Tuning a nanobody against the repressor YtrA

YtrA is a helix-turn-helix transcriptional repressor, here from a Verrucomicrobiota bacterium.

Target sequence: MTAMLRIDLASSVPVYEQIADGLRAEFVAATFQPGERLPTVRALAIDLGIHHNTVAQAYRQLAAEGWIELRRHHGAMAKPRSLPATPATSPDLFTRSLRELLAKALAGGVSRGLLARELSNAARRLDEGGL

Starting nanobody: QVQLVESGGGLVQAGGSLRLSCVVSGSGYRVYSIGWYRQAPGKQRELVAAIFDDGELRYVDSVKGRFTISKDNAKKTVYLQMNSLKPEDTADYFCNLRAGFRYLRLVWGQGTQVTVSS

Co-folded model of the target and the binder:
């Protein structure tokens, strides 16, 4: 059983970034549709066991990236996404970041075979419209 | 622990009505939203209607005025009343629950087929 969003307090990644990453993955996988409301900042903070300011920070980041619209009285709503007028990420930046991630995993003892299998699985999921 | 069971689909003539039901089982979680989604052949799954935890309702434009989402908390059941059905409403209809307890979860039902004939 895989949770949609779980926080790892032992990670070096800031908690607000973990929240943003998890929700961004949900938007890309279309598990949130345009017009769906996200949990309120307070409700999510209670369920994750963290301060509401941390959730608010993640929501502001997602809004700045165009994933959600912040609403005056009811938190946040998923937005329709279209290609940005200016590119948000270059293919070169993506390729470099991927190489760095793989190098860190290898240095940490993850086998080359496992990494290759996970990359193949990820490619298949992308072809199917998901992650 | 959490399960959703849809019922009420079937074959109906254009202009007709159907009522879908989604029975929610399980406990120990906060419900953020319950909604109905549909997927027609060759198309992406789309939101039809949702109820959020503050009672706010959301409908896709194509069903506004024809479909009504409601819930009965005592029966732990969410309904979709579909009136003035059109052939373009033909799809698999899915109930969906977003819930939390230490993490955010998304739960789907198995779906119920609605076929609207001309």
């Amino acid at each position: 059983m895989t949770a949609m969003l779980r926080i790892d307090l032992a990670s070096s990644v800031p908690v607000y970034e973990q929240i943003a990453d998890g929700l961004r993955a949900e938007f890309v996988a279309a598990t949130f549709q345009p017009g769906e409301r996200l949990p309120t900042v307070r409700a999510l903070a209670i369920d994750l066991g963290i301060h509401h300011n941390t959730v608010a920070q993640a929501y502001r980041q997602l809004a700045a990236e165009g994933w959600i619209e912040l609403r005056r009285h009811h938190g946040a709503m998923a937005k329709p996404r279209s290609l940005p007028a200016t590119p948000a990420t270059s293919p070169d930046l993506f390729t470099r970041s991927l190489r760095e991630l793989l190098a860190k995993a290898l240095a940490g003892g993850v086998s080359r075979g496992l990494l290759a299998r996970e990359l193949s699985n990820a490619a298949r999921r992308l072809d199917e419209g998901g992650l | 622990q959490v399960q959703l069971v849809e019922s009420g689909g079937g074959l109906v003539q254009a202009g007709g009505s159907l009522r879908l039901s989604c029975v929610v089982s399980g406990s120990g979680y906060r419900v953020y939203s319950i909604g109905w989604y549909r997927q027609a052949p060759g198309k992406q799954r789309e939101l039809v209607a949702a109820i959020f935890d503050d009672g706010e309702l959301r409908y896709v434009d194509s069903v506004k005025g024809r479909f009504t989402i409601s819930k009965d908390n005592a029966k732990k059941t969410v309904y979709l009343q579909m009136n003035s059905l059109k052939p373009e409403d033909t799809a698999d209809y899915f109930c969906n629950l977003r819930a939390g307890f230490r993490y955010l979860r998304l739960v789907w039902g198995q779906g119920t087929q609605v076929t609207v004939s001309s």

The site on YtrA took in an N-terminal strand (Thr2 to Leu5) with its flanking Met1 and Arg6, loop residues between Thr31 and Pro39, a helix bearing Ala43 and Asp47, and a loop around Arg71. Residues are numbered sequentially along each chain, not by an antibody scheme. All structures here were computer models, and the effects on binding were estimated from them rather than measured. Each variant was built on and compared with the current lead, initially the starting nanobody.

1. Arg98Gly, in CDR3, was predicted to diminish binding. The arginine had formed a salt bridge with the target's Glu36, hydrogen-bonded to the backbone of Thr31 and rested against Phe32. Glycine has no side chain to do any of this, which probably explains the setback, although the variant could not be placed reliably on the target. The edit was dropped.

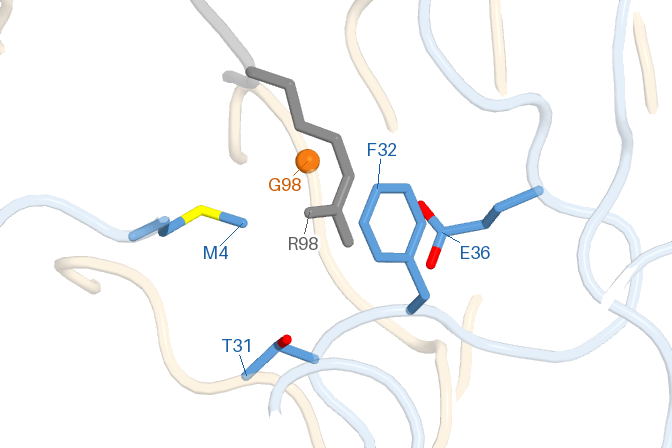
Arg98Gly laid onto the earlier design's pose near Met4, Thr31, Phe32 and Glu36, with the old side chain in gray, the new residue in orange and target residues in blue. In every panel, a dashed line is a polar contact in that particular model; only those that persist from model to model count as bonds in the text.

2. Asp54Tyr/Arg102His, spanning CDR2 and CDR3, was predicted to be deleterious. Asp54 had been one of three acidic binder residues paired with the target's Arg37, a role that uncharged tyrosine cannot fill. Arg102 had bonded to the target's Asp47 backbone to backbone, which histidine could in principle also do. The lost charge was thus a plausible cause, but the modelled pose was uncertain and the edits were not tried separately. Neither was kept.

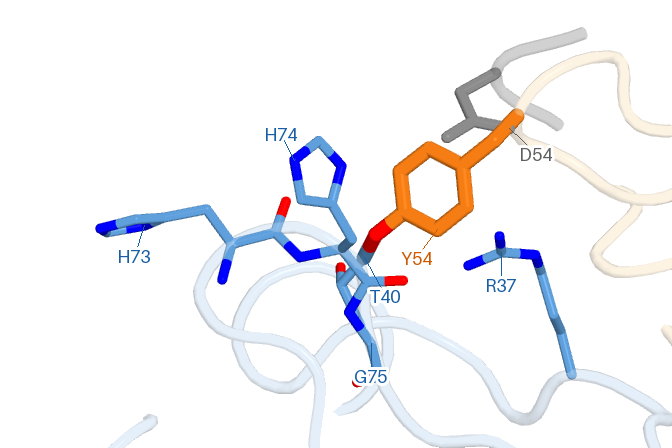
Asp54Tyr beside the target's Arg37, Thr40, His73 and His74.

3. Leu106Met, in CDR3, was predicted to boost binding greatly. Leucine had contacted only the target's Thr31, whereas methionine also lay against Thr2 and Met4 and made a backbone hydrogen bond with Thr2. Nearby, the binder's Arg98 traded its packing on Phe32 for Met4 and Thr31, and Arg105 reached Met1. The flexible, unbranched side chain seemed to let CDR3 settle more closely along the target's N-terminal strand. This variant became the current lead.

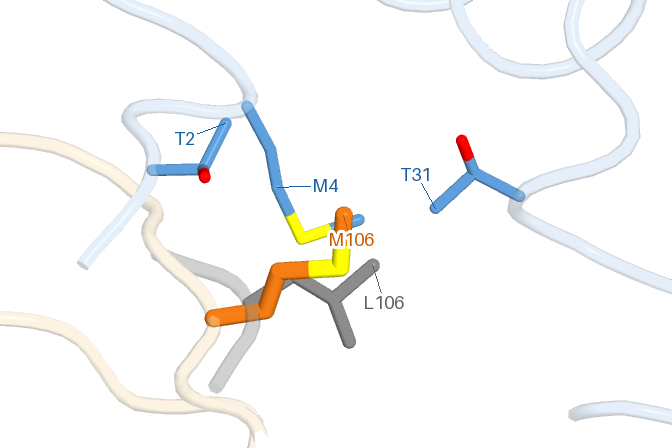
Leu106Met with the target's Thr2, Met4 and Thr31.

4. For Gly100Lys, also in CDR3, the prediction was a sharp drop in binding. The glycine had only grazed the target's Asp47. A lysine might have paired with that acid, but no dependable pose emerged. The loop may have lacked room for a long side chain or needed glycine's backbone freedom; the contacts did not say which. Gly100 stayed.

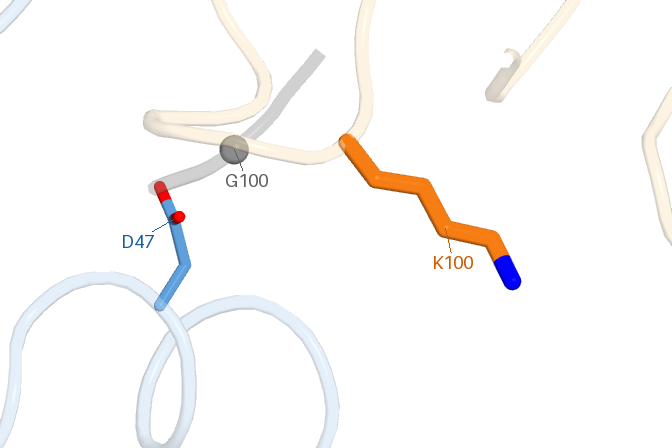
Gly100Lys near the target's Asp47.

5. The CDR3 pair Tyr103Ser/Met106Trp was predicted to be strongly deleterious. Tyr103 had leaned on the target's Ala3 and Arg6, while Met106 had fitted against Thr2, Met4 and Thr31. Serine offers much less surface than tyrosine, and a rigid tryptophan ring may have been too bulky for methionine's place. With both changed and the binding mode unresolved, the loss could not be pinned on either. Both were discarded.

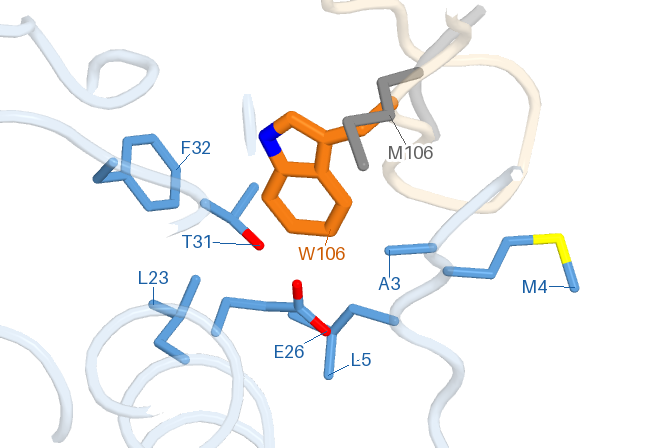
Met106Trp among target residues including Met4, Leu23, Thr31 and Phe32.

6. Tyr103Asp, in the same loop, was predicted to diminish binding. Aspartate stayed against the target's Arg6 and added a salt bridge to it, but gave up the contact with Ala3. The binder's Arg105 also came close to Arg6, bringing two positive charges together, and framework Tyr37 stopped packing against the target's Glu36. These costs apparently outweighed the new ion pair, and the current lead was unchanged.

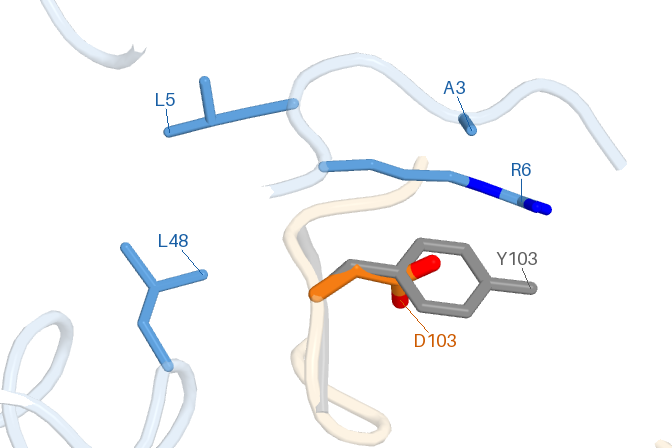
Tyr103Asp with the target's Ala3, Leu5, Arg6 and Leu48.

7. Phe52Tyr, in CDR2, was predicted to be beneficial. Phenylalanine had lain against the target's Glu36 and Arg37. Tyrosine kept the Arg37 packing, though not that with Glu36, and gained a hydrogen bond to the Arg37 backbone; the binder's Leu104 also picked up Phe32. The added hydroxyl likely suited a loop whose backbone offered a polar partner beside the ring. The edit joined Leu106Met in the current lead.

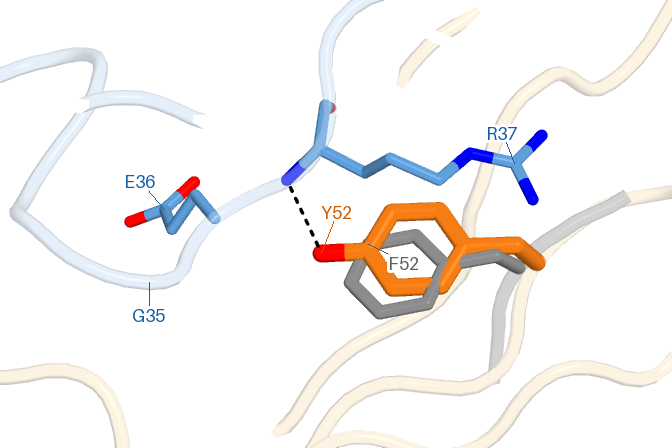
Phe52Tyr beside the target's Gly35, Glu36 and Arg37.

8. Arg105Met, in CDR3, was predicted to be neutral. Methionine rested on the target's Met1 just as arginine had, suggesting that this contact did not need a positive charge. Elsewhere, the binder's Arg30 gained packing against Asp47, while Val2 lost Met1 and Leu104 lost Phe32. With no clear net gain, the edit was not adopted.

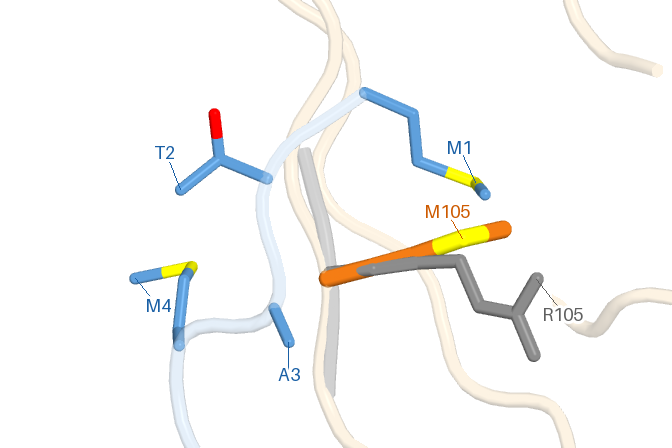
Arg105Met along the target's Met1 to Met4.

9. Combining Asp53Gln in CDR2 with Arg98Val in CDR3 was predicted to diminish binding severely. Each edit removed a salt bridge partner: Asp53 had paired with the target's Arg37, and Arg98 with Glu36. Short, nonpolar valine also could not replace arginine's hydrogen bond to the Thr31 backbone. The variant had no trustworthy pose and was set aside. The result agreed with Arg98Gly, but left the separate cost of Asp53Gln unknown.

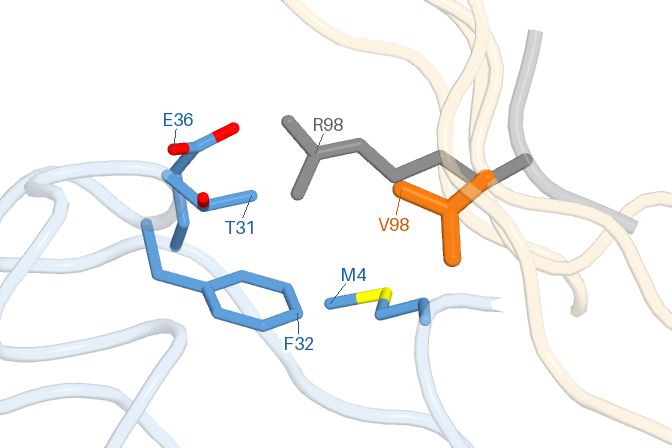
Arg98Val near the target's Met4, Thr31, Phe32 and Glu36.

10. Tyr32Asn, in CDR1, was predicted to be highly deleterious. Tyrosine had packed against the target's Pro39 and Ala43 and hydrogen-bonded to both Asp47 and the Ala43 backbone. Asparagine retained Pro39 and the Asp47 bond but lost both links to Ala43, and the binder's Leu104 no longer packed against Leu5 or Phe32. A small polar group evidently could not replace the ring's reach and surface against this helix, so tyrosine was retained.

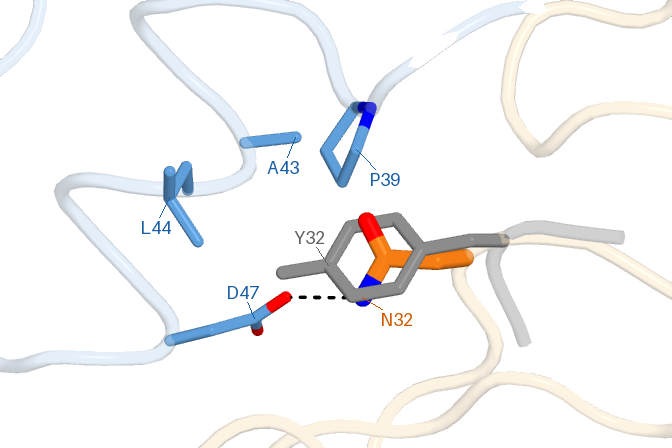
Tyr32Asn facing the target's Pro39, Ala43, Leu44 and Asp47.

11. With Met106Ser, in CDR3, predicted binding fell steeply. Methionine had covered the target's Met4 and Thr31 and held a backbone bond with Thr2; serine merely brushed Met1 and Thr2. The binder's Leu104 lost its packing on Leu5, and framework Leu47 its bond to Gln33, with small gains at Arg30 and Arg98 not compensating. The backbone pairing at position 106 therefore appeared to depend on a well-fitting hydrophobic side chain. Methionine remained.

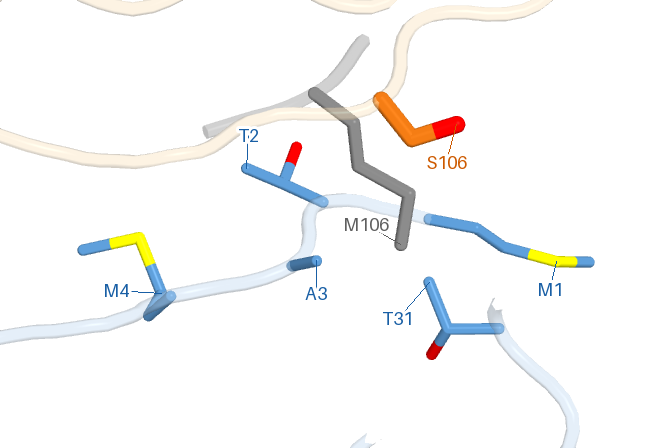
Met106Ser near the target's Met1, Thr2, Met4 and Thr31.

12. Tyr103Gly/Arg105Asn, both in CDR3, was predicted to boost binding. Glycine gave up tyrosine's packing on the target's Ala3 and Arg6 but formed a backbone hydrogen bond with Asp47. Asparagine kept the Met1 contact and hydrogen-bonded to Arg6, which also gained bonds to the backbone of the binder's Arg102 and Leu104. Some packing against Thr31 and Leu5 was lost. A more pliable loop, with one less positive charge near Arg6, may have allowed this polar network, though neither edit was tested alone. Both entered the current lead.

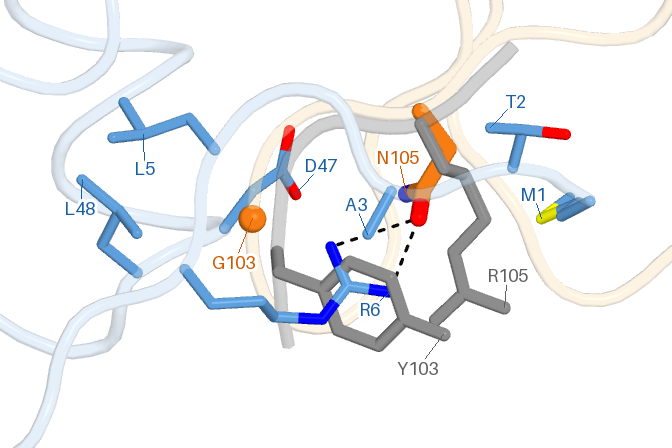
Tyr103Gly/Arg105Asn with target residues including Met1, Ala3, Arg6 and Asp47.

13. Arg58Thr, in CDR2, was predicted to leave binding about the same. Arginine had sat close to the target's like-charged Arg71, while threonine only skimmed Gly35. Removing the apparent repulsion brought no clear benefit, perhaps because it was weak at the edge of the interface. The edit was not carried forward.

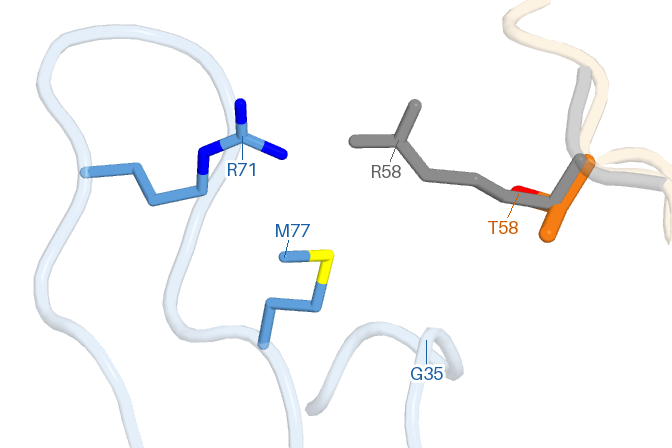
Arg58Thr near the target's Gly35, Arg71 and Met77.

14. The CDR2 pair Tyr52Arg/Arg58Leu was predicted to be markedly deleterious. Tyr52 had packed against the target's Arg37 and bonded to its backbone, and Arg58 had lain near Arg71. The model could not settle on a convincing pose. Since position 58 had tolerated threonine, the likelier cause was swapping the ring at 52 for a positive charge beside Arg37, although leucine may have contributed. The current lead stood.

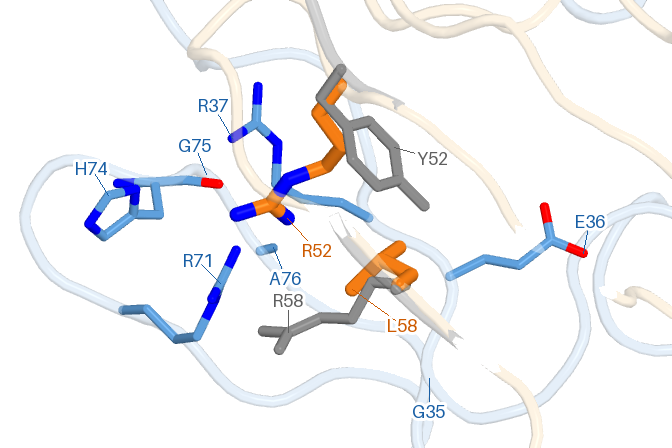
Tyr52Arg/Arg58Leu laid onto the earlier design's pose, near target residues including Glu36, Arg37, Arg71 and His74.

15. Tyr29Phe, in CDR1, was predicted to be neutral. Tyrosine had touched the target's Met1, whereas phenylalanine made no lasting contact. Meanwhile, the binder's Arg58 gained hydrogen bonds to the backbone of Pro34 and Gly35. Either the Met1 contact mattered little or these gains offset its loss. The edit was left out.

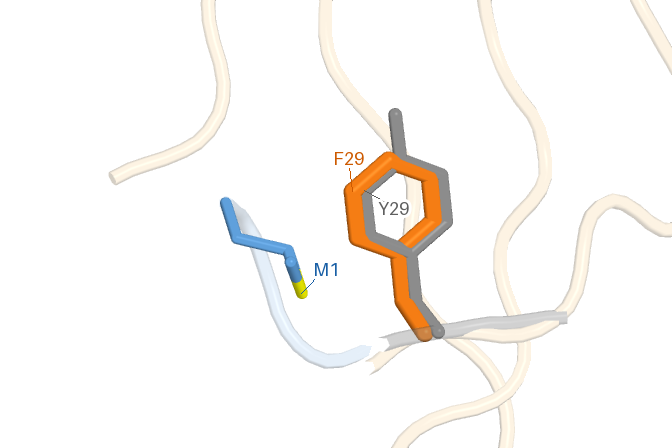
Tyr29Phe near the target's Met1.

The best design carried Phe52Tyr/Tyr103Gly/Arg105Asn/Leu106Met. It was predicted to bind far better than the starting nanobody, with a confidently modelled interface.

Final nanobody: QVQLVESGGGLVQAGGSLRLSCVVSGSGYRVYSIGWYRQAPGKQRELVAAIYDDGELRYVDSVKGRFTISKDNAKKTVYLQMNSLKPEDTADYFCNLRAGFRGLNMVWGQGTQVTVSS

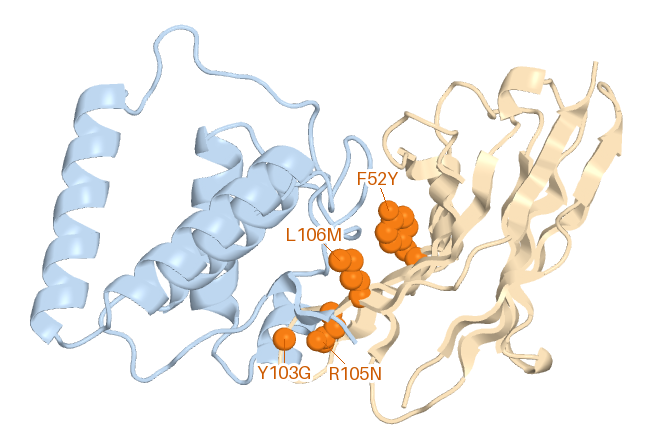
The final complex, with the target in pale blue, the binder in pale orange and the side chains that differ from the start as orange spheres.

Against YtrA, the predictions favor a CDR3 that pairs backbone to backbone with the target's N-terminal strand through Leu104 and position 106. Methionine suited 106 best, lying against Met4 and Thr31; leucine did less well, serine did poorly, and tryptophan fared badly in a double edit. Glycine at 103 together with asparagine at 105 supported hydrogen bonds to the target's Arg6 and Asp47. Tyrosines, combining a ring with a hydroxyl, were preferred at 32 against the helix and at 52 against Arg37.

The predictions also favor keeping complementary charges: Arg98 opposite the target's Glu36, and the acidic Asp53, Asp54 and Glu56 around Arg37, though these acids were not tested singly. Positions 29 and 58 showed some tolerance. They argue against shrinking the side chains at 32, 98 or 106, placing lysine at 100 or aspartate at 103, and probably against bringing positive charge up to the target's Arg6 or Arg37.